Client: The target is an RTX toxin-activating lysine-acyltransferase from Rhodobacterales: MTDQKGTFPTVDAQTFASVMGQAVWLMAMSKDHRELPIKTVEELLSPAILLKQFRLYSQGKQPLAFVIWASVSDEIKARLDSGGKLQELTEWRSGANIVVVECISPLHPADTFIEKFMASAQEAQANA

The starting design is an antibody Fv: VH: QITLKESGPTLVKPTQTLTLTCTVSGFGLSNATIHWIRQPPGKALEWLGVIKPDGSTRYNAAFMSRLTITKDNSKNQVVLTMNNMDPVDTATYYCARNYHSAGTLAYWGQGTLVTVSS VL: DIQMTQSPSSLSASVGDRVTITCKASQDIIIFLAWYQQKPGKAPKLLIYDADERATGVPDRFSGSGYGTDFTFTISSLQPEDIATYFCQQNDDSPLTFGQGTKLEIK

The predicted pose of the binder on its target:
């Protein structure tokens, strides 16, 4: 584990830990995600949270779904569409194509949250 | 500042076609989703339909046979056309913009009352 | 179409009171419910979205809760400027549908 002293991101440590805890809580409940290696936390969740490229859907304080997204180049989008993965932090903001990288939704169909997120993301791009 | 404003006739005779224009500012229509909603006097709001950034539309089935929503991104205008107006269509008509989730509406025009009578 | 049923239809309360309004959906809408305030002659104002998220600039006294079909809107300490009609709206499925409203008065 890397020492975070002096390397805190734009997200404060309490917020980072809270969002991470909720995302991991959802992974543990998810049939599709509970068997993933712990390194997934560092490779997928950490970049999303540090970049603030996620959407957490909740019932009060209880998480329901966690959507992870990236804004990628045509080249990176083609890689993701072919089953590839983001490899570097810079790829998460490499272009204008909004893509959902992962959706952790143990209680409801993931498409429900993905559709709501994609509509909202298109609205965000309308703001100059 | 984000604003929306409805304009058009305030009195329409039965069987005539209503045309309302929603003029927007403070954002671009090419990436925005715009809804039309109406409120009959003293009654609940009724959703009429939506136009999405790519120009695709979806209408409430109750109105879709006589309802058309179009837009001109360069003019910052969204246009509602409703055919064969009837006195029961008397209502205040609003245009509104999505907020965070599809169909959650934080930005509303002031509304325009349309009266349908002879 | 998803029907939204509010209760009560009208309500009278004193300044400082806790006010609660309920909304029931005819089918499971998860958290996709919003609450609006509407004053006479004015457009609706969004207060709460996604069941419990406060819209920007909305005072802390306004809150929402709920999941599935049963939703609650609360004003923790009623203020004179809160006189309005309040209504819920689902955005889970088309057509978007609204509750009939609850008229709130201060006695």

How does it sit on the target?

Consultant: All structures and outcomes here are computed rather than measured, so real binding may differ. Numbering runs sequentially along each chain, not by an antibody scheme.

The heavy chain holds the end of the target's last helix. Heavy-chain Arg97 forms a salt bridge with target Glu123, while heavy-chain Thr33 hydrogen-bonds to that glutamate and Asn98 rests against it. Light-chain Phe32 lies on target Phe113 and Lys116, and light-chain Tyr67, a framework residue, meets target Gln59, Leu64 and His108.

Client: Suppose threonine stands in place of heavy-chain Asn31. Does that make a poorer binder?

Consultant: No, it is predicted to be about as good. In CDR-H1, the asparagine touches target Gln125 and Ala126, while threonine reaches only Ala126, so the Gln125 contact seems dispensable. The starting design remains the running best.

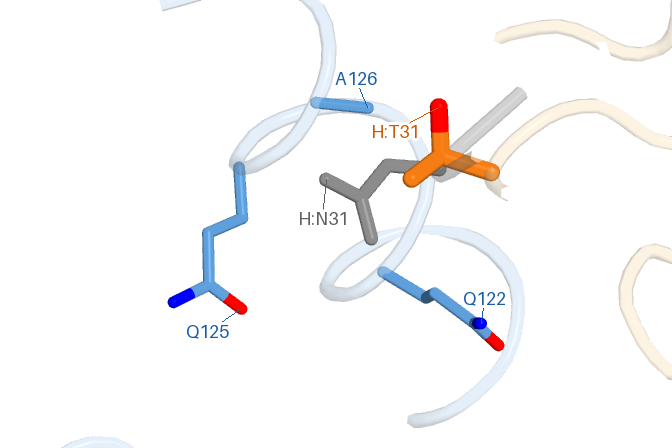
Threonine (orange) in place of heavy-chain Asn31 (gray), with target Gln122, Gln125 and Ala126 in blue. Only one of the repeated predictions is pictured each time, with dashes for its possible hydrogen bonds; some don't hold up in repeat predictions, and the text doesn't count them.

Client: Is tyrosine in place of light-chain Ile31 an upgrade?

Consultant: No, a large predicted downgrade. This CDR-L1 isoleucine just grazes target Tyr57, Ser58 and Leu64. With tyrosine, the antibody cannot be placed reliably on the target. The ring may be too bulky, but there are no dependable new contacts to confirm that.

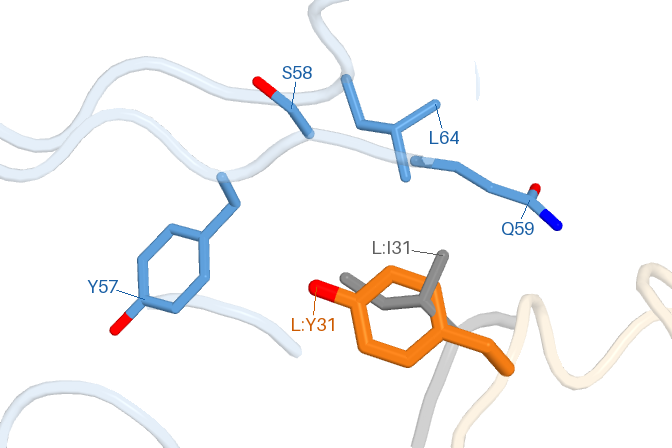
Tyrosine in place of light-chain Ile31, with target Tyr57, Ser58, Gln59 and Leu64.

Client: With glycine in place of heavy-chain Tyr99, does the antibody lose grip?

Consultant: No, its modelled grip tightens greatly, and this becomes the running best. The CDR-H3 tyrosine has no lasting contact, and glycine only brushes target Glu123. The gains lie elsewhere: heavy-chain Gly28 forms a backbone-to-backbone hydrogen bond with target Ala126, and heavy-chain Pro53 and Arg97 settle against target Gln122 and Glu123, respectively. Removing the ring probably lets the loops seat more closely.

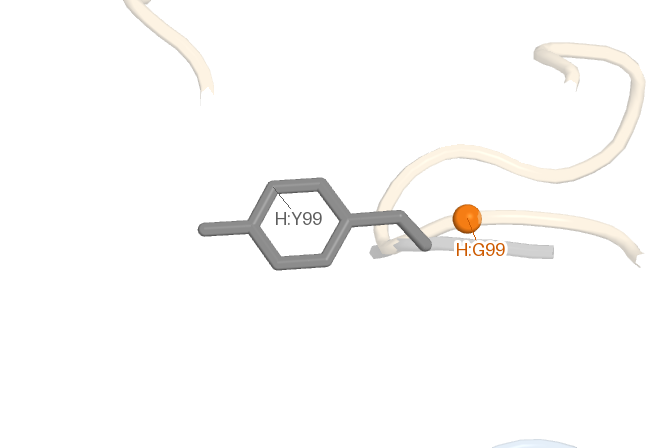
Glycine in place of heavy-chain Tyr99, with no target residue near enough to show.

Client: On that background, is aspartate in place of heavy-chain Gly28 expected to keep, gain or lose binding?

Consultant: It is likely to gain binding. This CDR-H1 position keeps its backbone bond to target Ala126 and now also leans on that residue, as does heavy-chain Phe27. No salt bridge appears, so aspartate may help by being less flexible than glycine. The running best now carries heavy-chain Asp28 and Gly99.

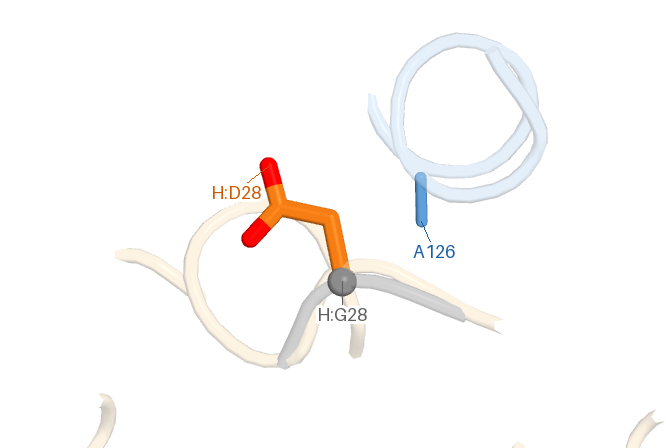
Aspartate in place of heavy-chain Gly28, with target Ala126.

Client: Suppose there is glycine in place of heavy-chain Ala32. Is the binder poorer?

Consultant: Yes, the prediction is a poorer one. Both residues only skim target Glu123 and Ala126, so the contacts do not explain it. Glycine may leave CDR-H1 too loose.

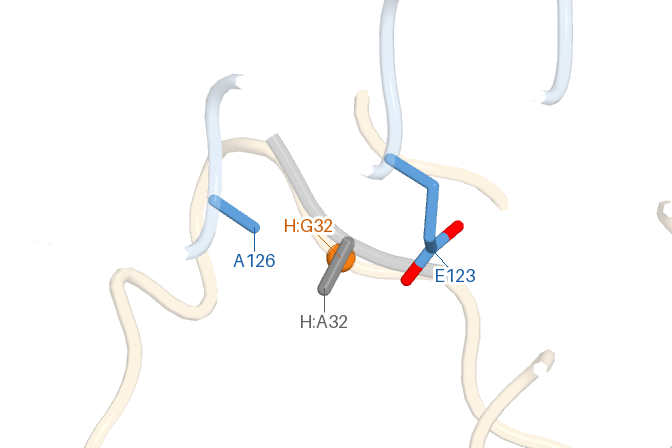
Glycine in place of heavy-chain Ala32, with target Glu123 and Ala126.

Client: Does phenylalanine in place of heavy-chain Asn31 count as an upgrade?

Consultant: No, it is modelled as more of a sidegrade, and asparagine stays. The ring rests on target Gln125 and Ala126, just as asparagine does. Together with the threonine round, this suggests a position tolerant of different sizes and polarities.

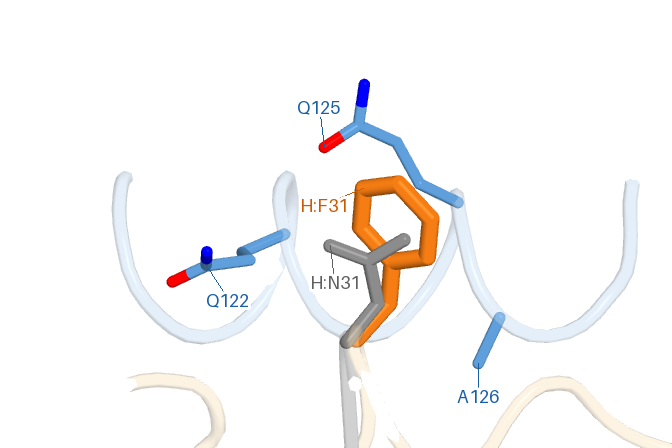
Phenylalanine in place of heavy-chain Asn31, with target Gln122, Gln125 and Ala126.

Client: If asparagine goes in place of heavy-chain Arg97, does the grip loosen?

Consultant: Yes, it is predicted to loosen sharply. From CDR-H3, arginine pairs with the charge of target Glu123, lies against it, and hydrogen-bonds to its backbone and to target Asn127. The short, neutral asparagine only hydrogen-bonds to Glu123. Heavy-chain Asp28 also stops leaning on target Ala126. Lost charge and lost reach could both matter.

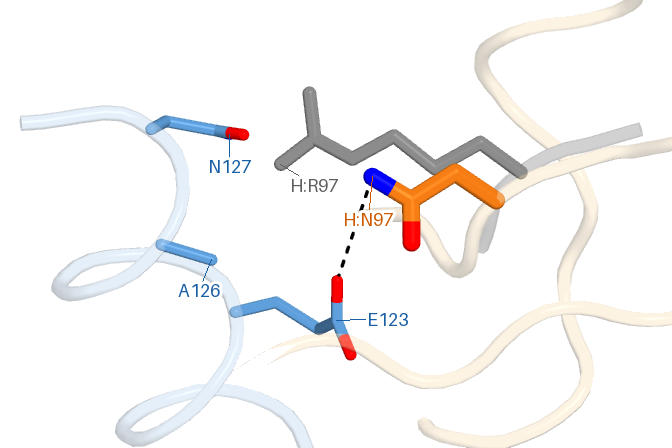
Asparagine in place of heavy-chain Arg97, with target Glu123, Ala126 and Asn127.

Client: Should I expect lysine in place of heavy-chain Arg97 to keep, gain or lose binding?

Consultant: It is likely to keep it. Lysine retains the salt bridge to target Glu123 and the hydrogen bond to target Asn127, though not arginine's other contacts. A long, positive side chain appears sufficient. The running best keeps arginine.

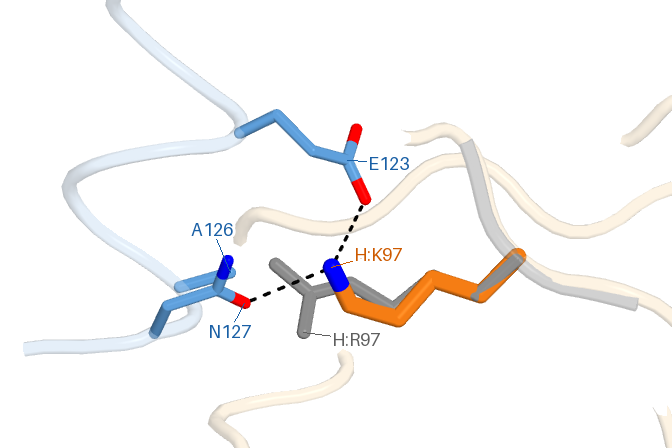
Lysine in place of heavy-chain Arg97, with target Glu123, Ala126 and Asn127.

Client: Is glutamine in place of heavy-chain Arg97 an upgrade?

Consultant: No, a steep downgrade is expected. Glutamine hydrogen-bonds to both target Glu123 and Asn127 but cannot form the salt bridge, and new contacts from heavy-chain Ile2 and Phe27 to Asn127 do not compensate. Since lysine holds up and both neutral amides fall short, charge looks like the deciding feature.

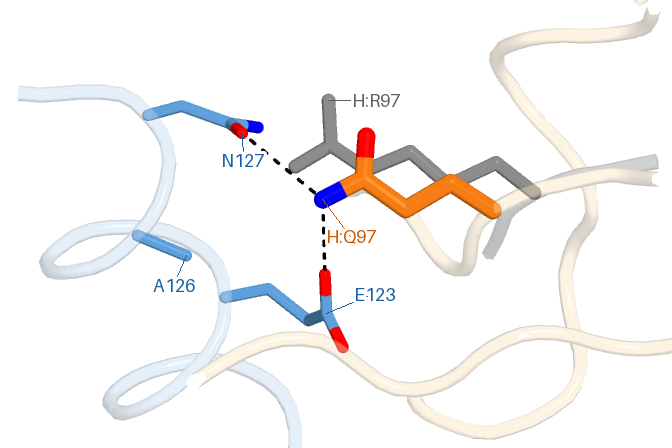
Glutamine in place of heavy-chain Arg97, with target Glu123, Ala126 and Asn127.

Client: Suppose tryptophan sits in place of heavy-chain Ala102. Does the antibody become a poorer binder?

Consultant: Yes, a far poorer one by prediction. The alanine's backbone hydrogen-bonds to target Lys116. Tryptophan trades that for contact with target Ala119, and heavy-chain Phe27 and Arg97 lose their close fit against the helix. Its bulk in CDR-H3 probably pushes the surfaces apart.

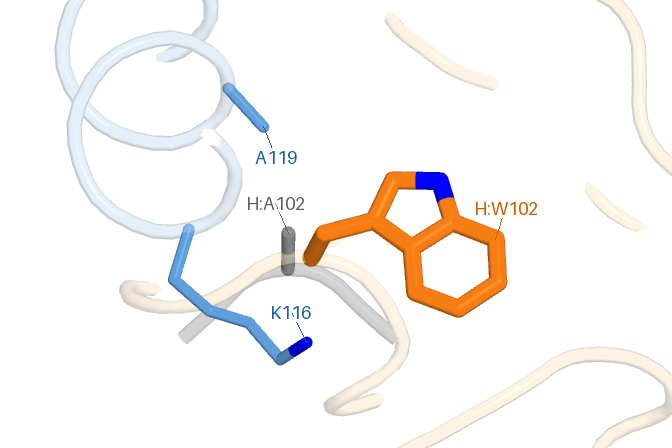
Tryptophan in place of heavy-chain Ala102, with target Lys116 and Ala119.

Client: Does a variant with lysine in place of heavy-chain Ala32 lose grip?

Consultant: Yes, its computed grip is much looser. Where alanine makes only glancing contact, lysine presses on target Glu123 and hydrogen-bonds to its backbone and to target Asn127. However, heavy-chain Phe27 and Asp28 lose their hold on target Ala126, including the backbone bond. The new contacts seem to cost more than they bring.

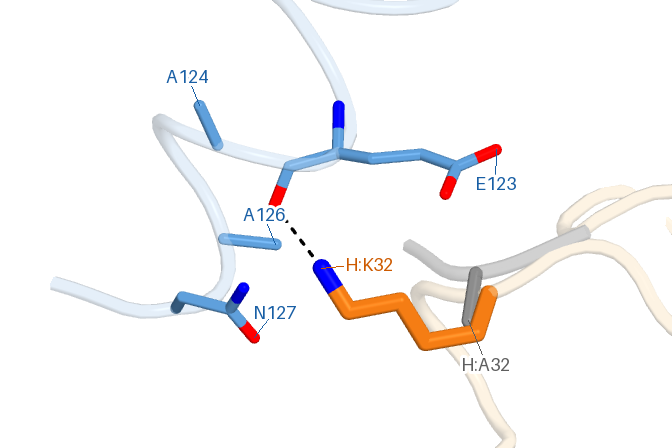
Lysine in place of heavy-chain Ala32, with target Glu123, Ala124, Ala126 and Asn127.

Client: With arginine in place of heavy-chain Thr33, is binding kept, gained or lost?

Consultant: It is likely to lose a great deal. Threonine hydrogen-bonds to target Glu123 through both backbone and side chain. Arginine keeps only the backbone bond and lies against target Ala119, while heavy-chain Phe27 and Arg97 fit the helix less snugly. A positive charge near the glutamate is apparently no substitute for a small, well-placed hydroxyl.

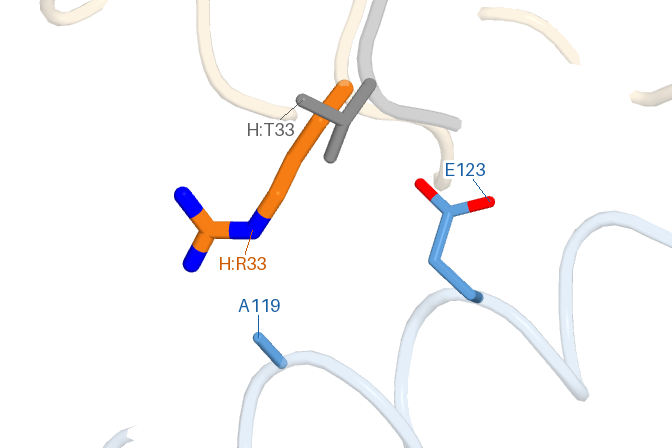
Arginine in place of heavy-chain Thr33, with target Ala119 and Glu123.

Client: Suppose the edit is tyrosine in place of heavy-chain Phe27. Is that a poorer binder?

Consultant: Yes, it is predicted to be poorer. Either ring rests on target Ala126, so the contacts offer no reason. Perhaps the added hydroxyl fits badly within CDR-H1.

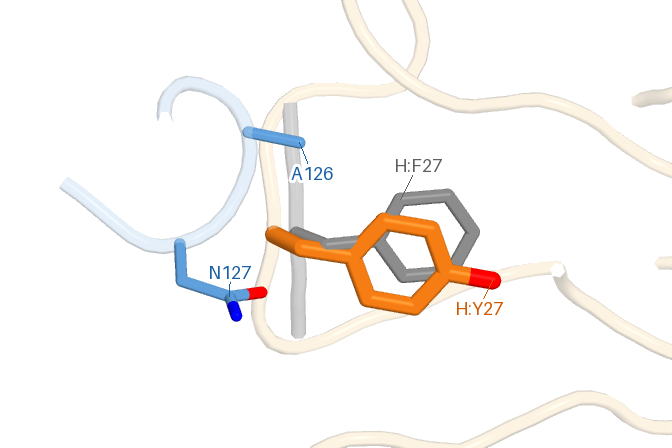
Tyrosine in place of heavy-chain Phe27, with target Ala126 and Asn127.

Client: Is alanine in place of light-chain Asn91 an upgrade?

Consultant: No, a predicted sidegrade, and it is not carried forward. This CDR-L3 residue bonds to target Lys116 through its backbone, which alanine does too, so the side chain seems to matter little. Light-chain Ile30 gains contact with target Phe113, without evident benefit.

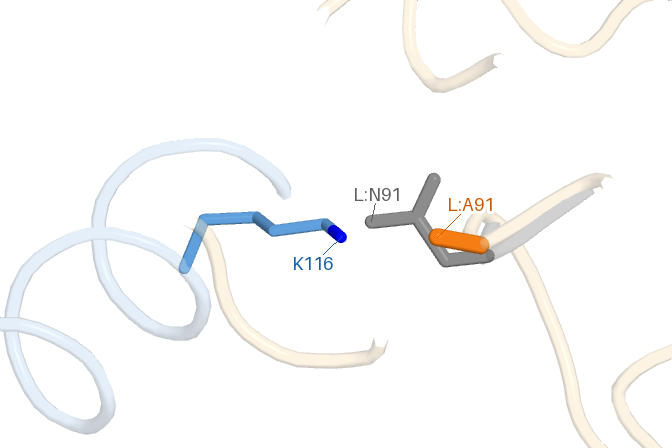
Alanine in place of light-chain Asn91, with target Lys116.

Client: If leucine goes in place of heavy-chain Pro53, does the grip slacken?

Consultant: Yes, the modelled grip slackens severely. The CDR-H2 proline sits against target Gln122, whereas leucine finds no stable contact. Heavy-chain Arg97 also lies less closely on target Glu123, and heavy-chain Ala102 loses its bond to target Lys116. Proline's rigid ring may hold the loop in a shape that suits the helix.

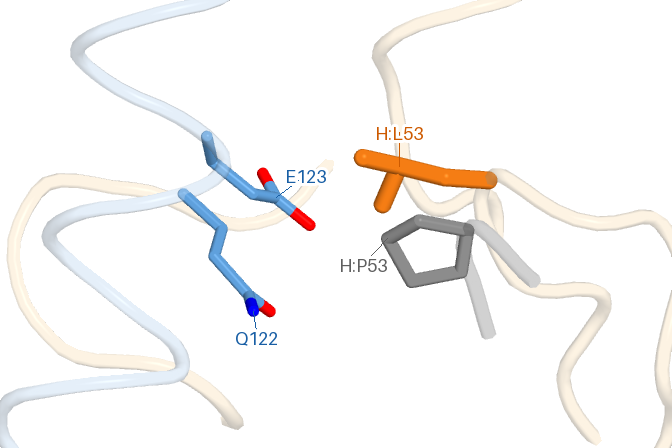
Leucine in place of heavy-chain Pro53, with target Gln122 and Glu123.

Client: Is phenylalanine in place of heavy-chain His100 expected to keep, gain or lose binding?

Consultant: It is likely to keep it. The backbone hydrogen bond from this CDR-H3 position to target Ser120 survives, which may be what counts. The new ring also meets target Arg55, to no clear advantage, so histidine stays.

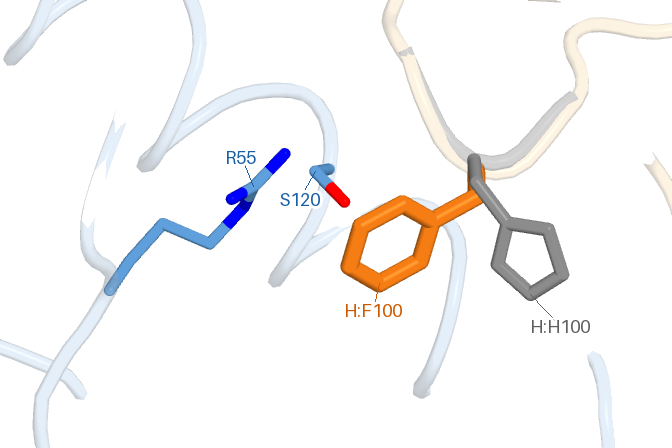
Phenylalanine in place of heavy-chain His100, with target Arg55 and Ser120.

Client: Which design ranks highest overall?

Consultant: The one with glycine in place of heavy-chain Tyr99 and aspartate in place of heavy-chain Gly28. It is predicted to bind far better than the start, with a confidently modelled interface: VH: QITLKESGPTLVKPTQTLTLTCTVSGFDLSNATIHWIRQPPGKALEWLGVIKPDGSTRYNAAFMSRLTITKDNSKNQVVLTMNNMDPVDTATYYCARNGHSAGTLAYWGQGTLVTVSS VL: DIQMTQSPSSLSASVGDRVTITCKASQDIIIFLAWYQQKPGKAPKLLIYDADERATGVPDRFSGSGYGTDFTFTISSLQPEDIATYFCQQNDDSPLTFGQGTKLEIK

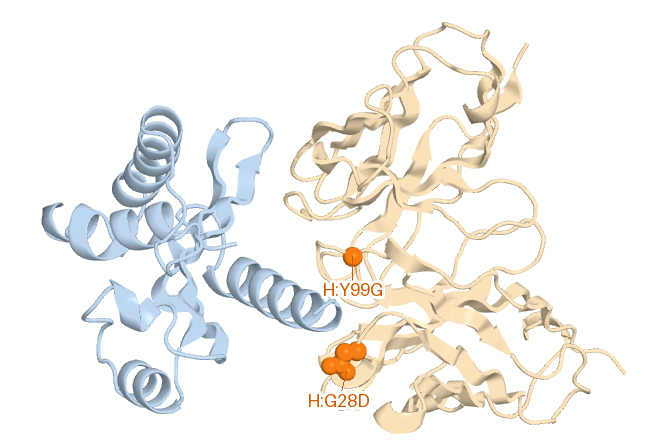
The whole final complex, with the target pale blue, the binder pale orange and the changed side chains as orange spheres.

Client: What does this target want from a binder?

Consultant: The predictions favor a close fit around target Glu123, with a long, positive side chain at heavy-chain position 97 and threonine at 33. Elsewhere in the heavy chain, they favor Phe27 and Asp28 against target Ala126, Pro53 against target Gln122, glycine at 99, and alanine at 32 and 102. Light-chain Ile31, Phe32 and Tyr67 cover the neighboring strands and the earlier part of the helix.

Heavy-chain position 31 tolerates the edits tried, as do heavy-chain 100 and light-chain 91, which bond through their backbones. The predictions argue against neutralizing heavy-chain Arg97, adding a hydroxyl to heavy-chain Phe27, or trading heavy-chain Ala32 or Pro53 for something more flexible. They also disfavor extra bulk at light-chain 31, and at heavy-chain 32, 33 and 102 even when it brings new contacts.